Antibody Fv design against a formiminotransferase-containing protein from Elusimicrobiota bacterium

Target sequence: MGLVECVPNFSEGQNDEVISQITNAMGSVKGIKILDIEKDPNHNRCVISFVGSEDVVVEAAFKGIKKSI

Starting Fv, heavy and light chains: VH: EVQLEESGPELVKPGASVKISCKASGYTITKYTMNWLRQKPGQGLEWIGWVFSGLENYNEKFKDKATLTADTSSSIVYMHLSSLTSDDNAVYFCTRDNDDGAIEYWGEGTLLTVSS VL: DILMTQTPLSLPVSLGDQASISCRSSQSLETIFGNSMLEWYLQKPGQSPTLLIYKASNRASGVPDRFSGSGSGTDFTLKISRVEAEDLGVYYCFQDYYKAETFGAGTKLEVK

Backbone model:
């Protein structure tokens, strides 16, 4: 069991509620810790860094992507 | 071969704090998730939080009650409980997950009694 | 928070009977890999819990084959084909898919 960091980019950098919904969906998976959220409002982008075991980070990434659609 | 040895029973007064320890042997503690859970008398189990490789996470219910730390050099995990009341009377278990995330190893439990 | 509902809460049996315990979660426990993150634990009187079943249907090491788990998604069952005295105690289902991992309330297996 190893620790993996995942650093996805999302096309939302201005609406804090939407960013919060994405991070909450990702953080709802057991074994995930959200490390950082970096906003770039000028490019309407955010970067959400999180960590967990290999399978857990894949699961969380999927939930984040699903929420962002 | 994997063993989790919890510290002994604690009797404390309301408002006090306590630090419960769990000595792990037979494995490297940074490689597996360790948990703390509690069981009040005659009741079920509640998950408190986990530690894994320098990270920790908490059940929201216990976020202001419990603080989890680990000393990797001594292979000891600690749980600090603050502002104790009789609602905190319980047996507290330290545990270790297996490779599939299930709780395979359980300590014997630490009885905490809060009374005046 | 995820609600884990066990039925029955008390299950009186005669030794040698088959026993069946149900667990329902308020949301699906299925991962994108197709596993349901549901476990069963037995707590014998005066002891720490022990793992019986993980990922809904896999027996943990050393668990007799009279124990079997089934179900997926939200509905799960633990069966004991022939209850022995050492099987008496409280059975808990546990979800470890969602943060704030959650136990069911328990099912006490006891002699009639």
């Amino acid at each position: 069991m190893g620790l993996v960091e995942c650093v996805p980019n999302f096309s939302e950098g201005q609406n804090d509620e939407v960013i919060s919904q994405i991070t909450n969906a990702m953080g709802s998976v057991k074994g995930i810790k959200i490390l950082d959220i970096e906003k770039d409002p000028n490019h309407n982008r955010c970067v959400i860094s999180f960590v967990g075991s290999e399978d857990v980070v894949v699961e969380a990434a999927f939930k984040g992507i699903k929420k962002s659609i | 071969e994997v063993q989790l040895e919890e510290s002994g029973p604690e009797l404390v007064k309301p408002g006090a704090s306590v630090k419960i320890s769990c000595k792990a042997s037979g494995y490297t503690i940074t490689k597996y998730t360790m948990n703390w859970l509690r069981q009040k008398p005659g009741q079920g189990l509640e998950w408190i939080g986990w530690v894994f490789s320098g990270l920790e996470n908490y059940n929201e219910k216990f976020k202001d009650k419990a603080t989890l730390t680990a000393d990797t050099s001594s292979s000891i995990v600690y749980m600090h409980l603050s502002s104790l009341t009789s609602d905190d009377n319980a047996v507290y278990f330290c545990t270790r997950d297996n490779d599939d995330g299930a709780i395979e190893y359980w300590g014997e439990g630490t009885l905490l009694t809060v009374s005046s | 928070d995820i609600l884990m509902t066990q039925t029955p809460l008390s299950l009186p049996v005669s030794l040698g009977d088959q026993a069946s315990i149900s667990c329902r979660s308020s949301q699906s426990l299925e991962t994108i890999f197709g596993n349901s993150m549901l476990e069963w634990y037995l707590q014998k009187p005066g002891q720490s819990p022990t793992l019986l079943i993980y990922k809904a249907s896999n027996r943990a090491s050393g668990v007799p084959d009279r124990f079997s788990g089934s179900g997926s998604g939200t509905d799960f069952t633990l069966k004991i084909s022939r209850v022995e005295a050492e099987d008496l105690g409280v059975y808990y289902c546990f979800q470890d898919y969602y943060k704030a991992e959650t136990f069911g309330a328990g099912t006490k297996l006891e002699v009639k």

The site spanned the target's N-terminus (Met1 to Leu3), a stretch from Gly27 to Leu35, Val51 to Ser53, and a helix bearing Asp55, Val58, Glu59, Phe62 and Lys63. Heavy CDR-H2 covered Met1, Leu3, Val51 and Gly31 to Lys33, light CDR-L1 lay against the helix, and both CDR3 loops met at Lys30.

Binder residues are labelled heavy or light and numbered sequentially along each chain; unlabelled residues are the target's. All structures and binding effects here were computed, not measured in a laboratory. Each round mutated the baseline, the best design up to that point.

Round 1. Carrying light Phe33Tyr, Asp96Tyr and Glu101Trp, the Fv was predicted to bind far more weakly than the baseline. Light Phe33 had rested on Asp55 and Val58, and light Asp96 and Glu101 on Lys30. The variant could not be placed reliably. Two large rings may have crowded Lys30, though no single mutation could be blamed.

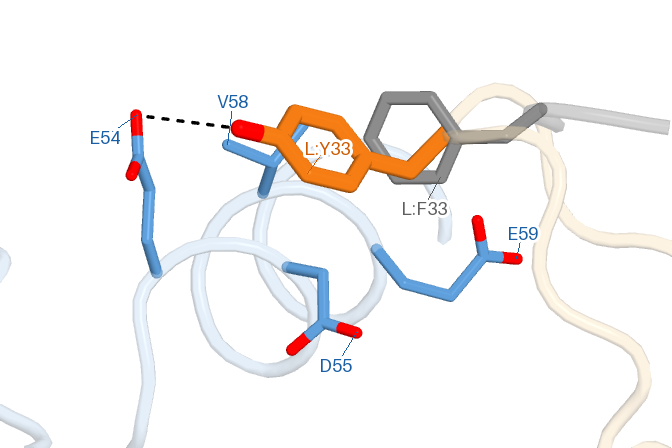
Light Phe33Tyr beside target Glu54, Asp55, Val58 and Glu59, with the old side chain gray, the new one orange and the target blue. Each close-up shows one of several predicted models, with close polar atoms joined by dashes; only those that persist from model to model count as bonds in the text.

Round 2. Light Tyr97Phe with Tyr98Trp left the Fv a weaker binder in the prediction. Light Tyr97 had made a backbone hydrogen bond with Lys30 and had both packed against and hydrogen-bonded to Glu59, while light Tyr98 only grazed Ser28, Lys30 and Lys63. No dependable pose emerged to show whether the missing hydroxyl or the bulkier indole mattered.

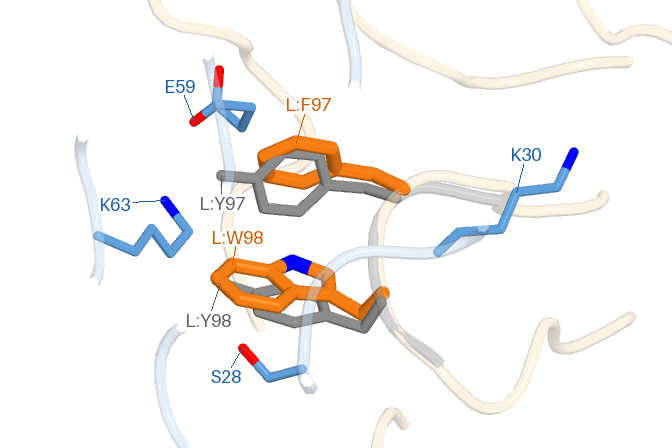
Light Tyr97Phe and Tyr98Trp with target Ser28, Lys30, Glu59 and Lys63.

Round 3. Light Tyr97Val, tested alone, seemed to hurt predicted binding badly. The modelled pose was uncertain, but valine is short and branches next to the backbone, so it plausibly could not reach Glu59 while holding the backbone bond to Lys30.

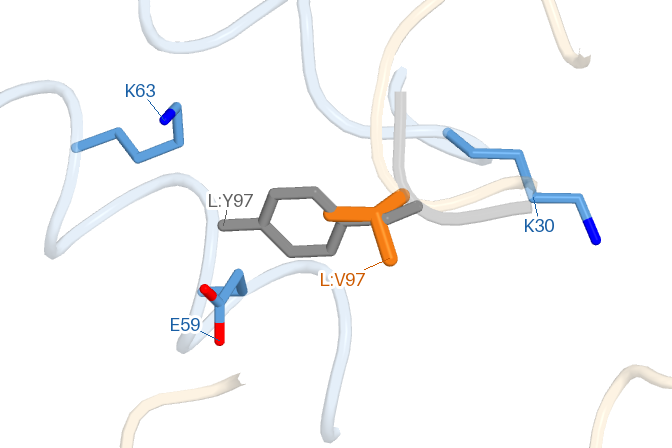
Light Tyr97Val, overlaid on the baseline pose, with target Lys30, Glu59 and Lys63.

Round 4. The expectation for heavy Asp99Ser with light Tyr98His was weaker binding. Both original residues were peripheral, heavy Asp99 just brushing Met1. With no trustworthy model of the new complex, the contacts did not explain the loss.

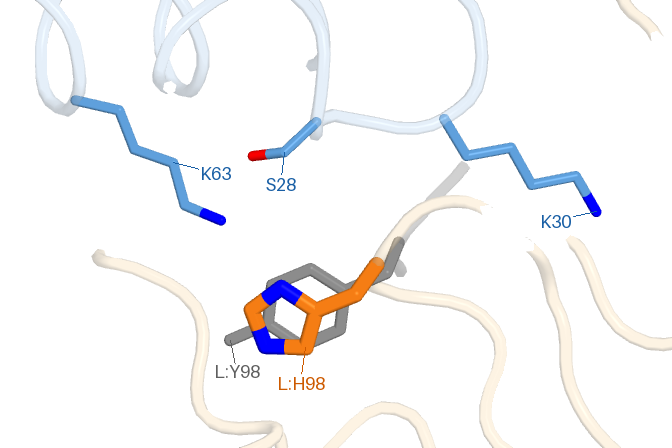
Light Tyr98His with target Ser28, Lys30 and Lys63.

Round 5. Heavy Phe52Gly with light Tyr97Asn amounted to a large predicted setback. Glycine removed the ring that had covered Met1 and Leu3, and asparagine offered a short polar group where tyrosine had lain against Glu59. The variant found no convincing pose, and either loss of packing could have been responsible.

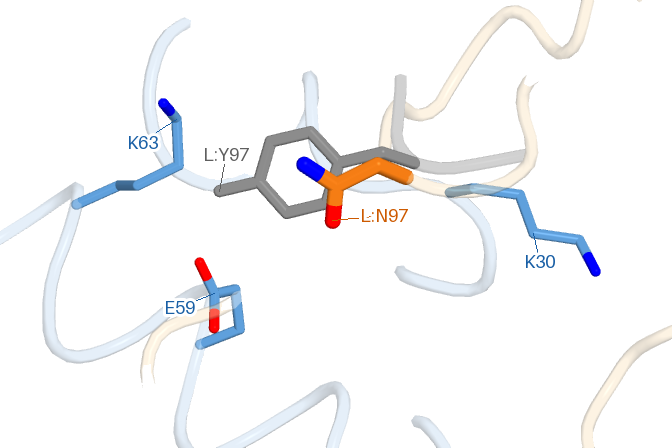
Light Tyr97Asn, overlaid on the baseline pose, with target Lys30, Glu59 and Lys63.

Round 6. In this Fv, light Asp96Ser with Tyr97Phe did not appreciably alter computed binding. The serine nearly lost touch with Lys30. The phenylalanine kept the backbone bond to Lys30 and packed on Glu59 and Lys63, but could not hydrogen-bond to Glu59. Light Tyr98 gained a bond to Lys63 and light Ile32 reached Val58, while light Thr31 left Glu59. The starting design remained the baseline.

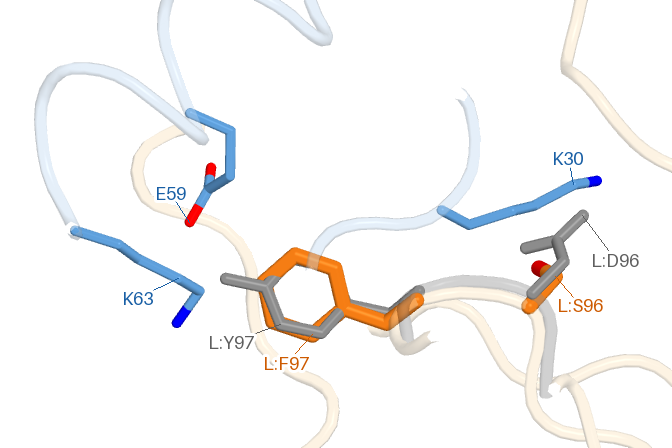
Light Tyr97Phe and Asp96Ser with target Lys30, Glu59 and Lys63.

Round 7. With heavy Thr33Asp and light Tyr98Lys, the Fv was predicted to be a much weaker binder. Heavy Thr33 had only skimmed Met1, and the new arrangement was unresolved. A lysine near Lys30 and Lys63 could have been repelled, or the aspartate may have been costly to bury.

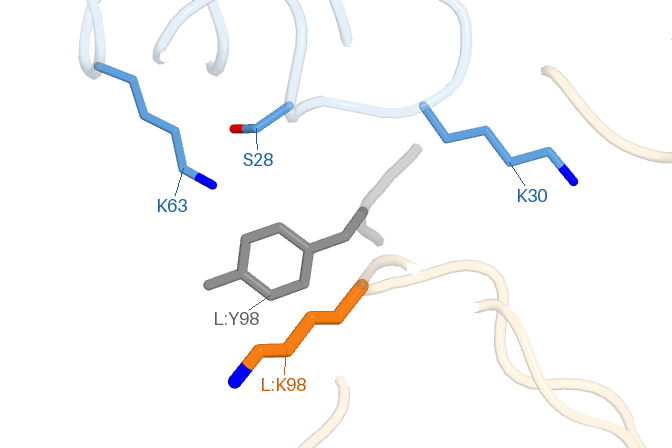
Light Tyr98Lys with target Ser28, Lys30 and Lys63.

Round 8. Light Glu101Leu left an about equally good binder in the model and was not kept. Leucine packed on Lys30 as glutamate had, and light Ile32 gained contact with Val58. The glutamate had formed no salt bridge to Lys30, which may be why its charge was dispensable.

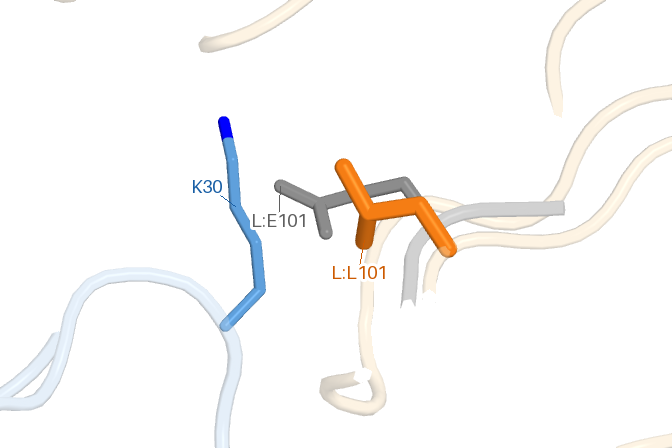
Light Glu101Leu with target Lys30.

Round 9. Light Asp96Ser, on its own, appeared to help predicted binding greatly and became the baseline. Contact with Lys30 dwindled and light Ile32 picked up Val58, as it had without benefit in round 8, so the contacts alone did not explain the gain. Perhaps serine relieved the cost of burying a carboxylate that made no salt bridge, where heavy Asp97 already paired with Lys30. By comparison, light Tyr97Phe had apparently cancelled this benefit in round 6.

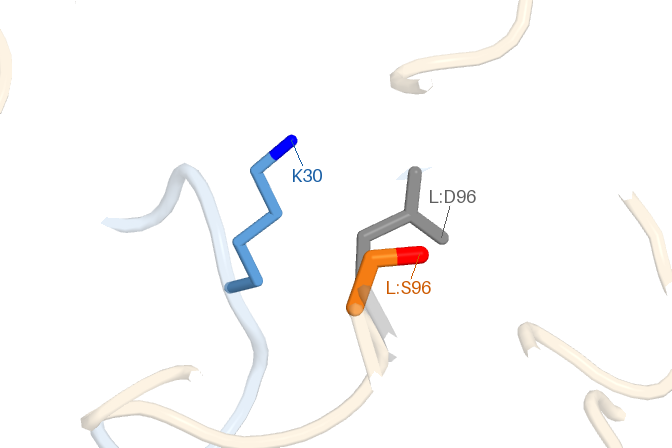
Light Asp96Ser with target Lys30.

Round 10. The forecast for heavy Leu55Phe with light Ile32Val and Glu101Asn was weakened binding. The phenylalanine added Lys33 and Leu35 to its contacts with Leu3 and Val51. The valine kept Glu59 and Phe62 but lost Val58, and the asparagine still packed on Lys30. Heavy Gly101 lost its backbone bond to Lys30 and light Tyr98 left Ser28. These losses may together have outweighed the added packing.

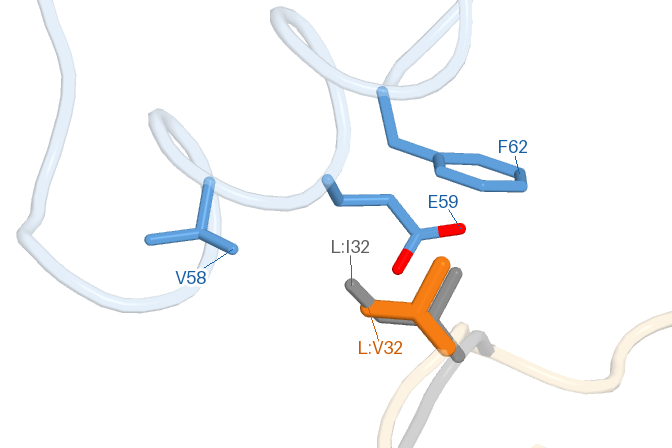
Light Ile32Val with target Val58, Glu59 and Phe62.

Round 11. Heavy Asp99Leu with light Tyr98Met came out as a predicted setback. The leucine made no lasting contact with the target. The methionine kept Ser28 and added Lys63, to which light Tyr97 now also hydrogen-bonded. Those gains did not account for the result; an exposed leucine may have suited CDR-H3 less well than aspartate.

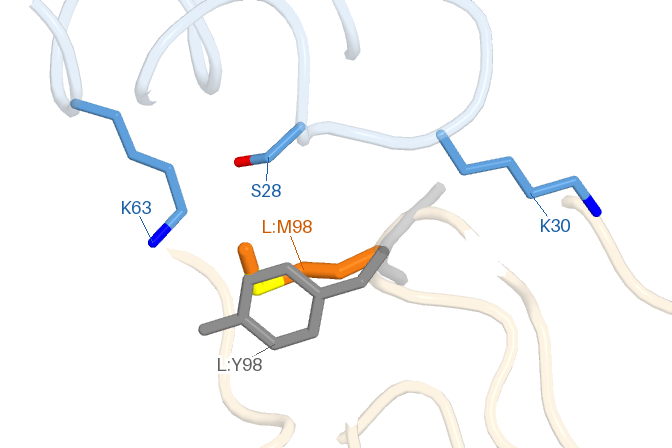
Light Tyr98Met with target Ser28, Lys30 and Lys63.

Round 12. In this background, heavy Leu55Phe with light Tyr97Leu and Glu101Gly boosted computed binding, and all three were carried forward. The phenylalanine covered Leu3, Leu35 and Val51. The leucine, longer than the valine of round 3, kept the Lys30 backbone bond and the Glu59 packing without the hydroxyl's bond. The glycine scarcely met Lys30, which lost its bonds to heavy Asp97 and Gly101. Heavy Trp47 now packed on Lys30, and heavy Trp50 on Ile32 and Lys33. Broader nonpolar contact probably compensated, though no mutation was isolated.

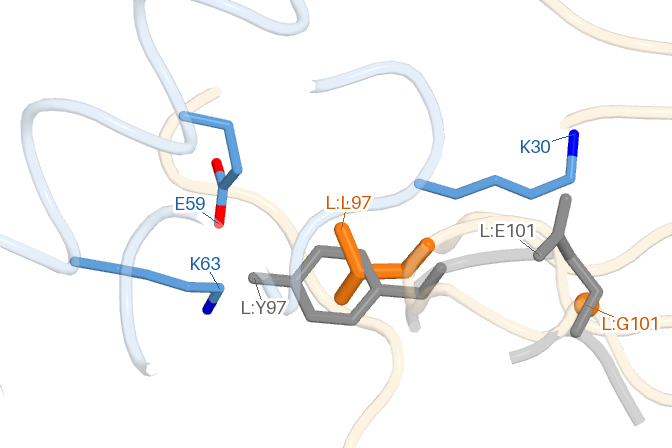
Light Tyr97Leu and Glu101Gly with target Lys30, Glu59 and Lys63.

Round 13. Carrying heavy Asp99Phe and light Thr31Asn, the Fv was expected to bind more weakly than the baseline. The new ring packed on Met1 and light Phe94 reached Lys30, but the asparagine largely gave up the threonine's contact with Glu59. That loss, or the removal of the aspartate, may have outweighed the gains.

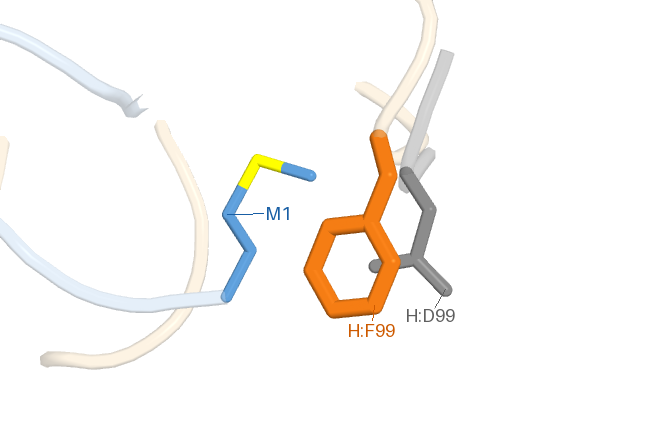
Heavy Asp99Phe with target Met1.

Round 14. Light Ile32Val with Lys99Gln made the Fv a stronger binder in the prediction, giving a new baseline. The valine kept the backbone bond to Glu59 and the Phe62 contact, and now also packed on Glu59. The glutamine preserved the backbone bond with Ser28, and light Phe94 met Lys30. Removing a positive charge near Lys30 may have helped, especially as the valine had been part of a losing combination in round 10.

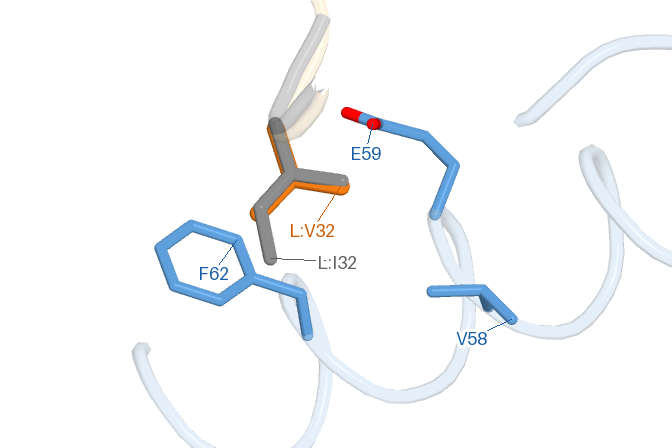
Light Ile32Val with target Val58, Glu59 and Phe62.

Round 15. Heavy Lys31Ser with light Gly101Asn seemed to help predicted binding, and both were kept. Where the lysine had hardly reached Met1, the serine made a backbone-to-backbone hydrogen bond with it. The asparagine packed on and hydrogen-bonded to Lys30, which also gained a bond from heavy Asn35, packing from heavy Trp50 and its former salt bridge with heavy Asp97. Heavy Phe52 left Gly2 and light Phe94 left Lys30. The fuller polar network was a plausible cause, but credit could not be divided.

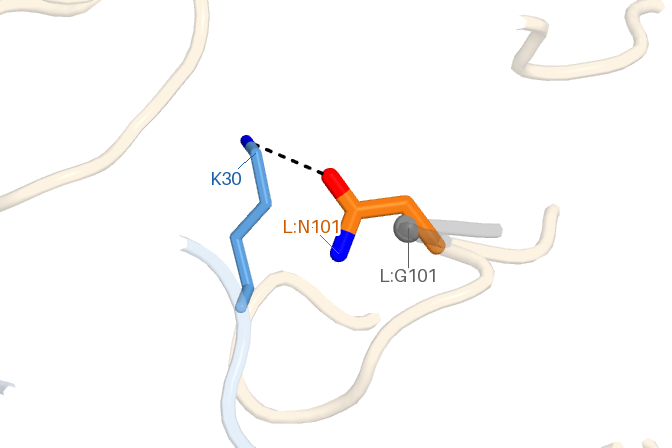
Light Gly101Asn with target Lys30.

The round 15 design was the best overall, with a confidently modelled interface and far stronger predicted binding than the start. It carried heavy Lys31Ser and Leu55Phe, and light Ile32Val, Asp96Ser, Tyr97Leu, Lys99Gln and Glu101Asn. These included all three mutations of round 10, suggesting that their value depended on their neighbours.

Final sequence: VH: EVQLEESGPELVKPGASVKISCKASGYTITSYTMNWLRQKPGQGLEWIGWVFSGFENYNEKFKDKATLTADTSSSIVYMHLSSLTSDDNAVYFCTRDNDDGAIEYWGEGTLLTVSS VL: DILMTQTPLSLPVSLGDQASISCRSSQSLETVFGNSMLEWYLQKPGQSPTLLIYKASNRASGVPDRFSGSGSGTDFTLKISRVEAEDLGVYYCFQSLYQANTFGAGTKLEVK

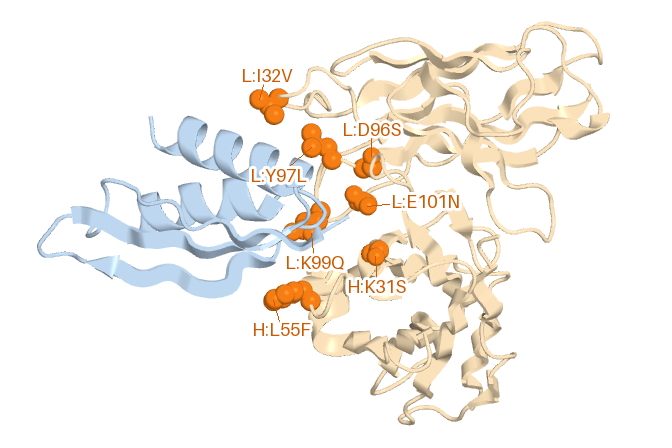
The final complex, with the target pale blue, the binder pale orange and side chains differing from the start as orange spheres.

The predictions favored a binder built around Lys30, with one acidic partner (heavy Asp97), neutral hydrogen-bond partners (heavy Asn35, light Asn101), flanking tryptophans (heavy Trp47 and Trp50) and a small, uncharged residue at light 96. Light 97 held the Lys30 backbone and suited a side chain long enough to pack on Glu59, such as leucine or tyrosine. In the final model, light Gln99 bonded to the target backbone at Gly27, Ser28, Val29, Gly31 and Ile32.

Elsewhere, the models favored aromatics at heavy 52 and 55 over the patch around Leu3, heavy Glu56 paired with Lys33, and light Thr31, Val32 and Phe33 against the helix. They argued against valine at light 97 and, less directly, against asparagine there, large rings at light 96 and 101, or glycine at heavy 52. Every variant replacing light Tyr98 or heavy Asp99 also lost predicted binding, although neither was ever mutated alone.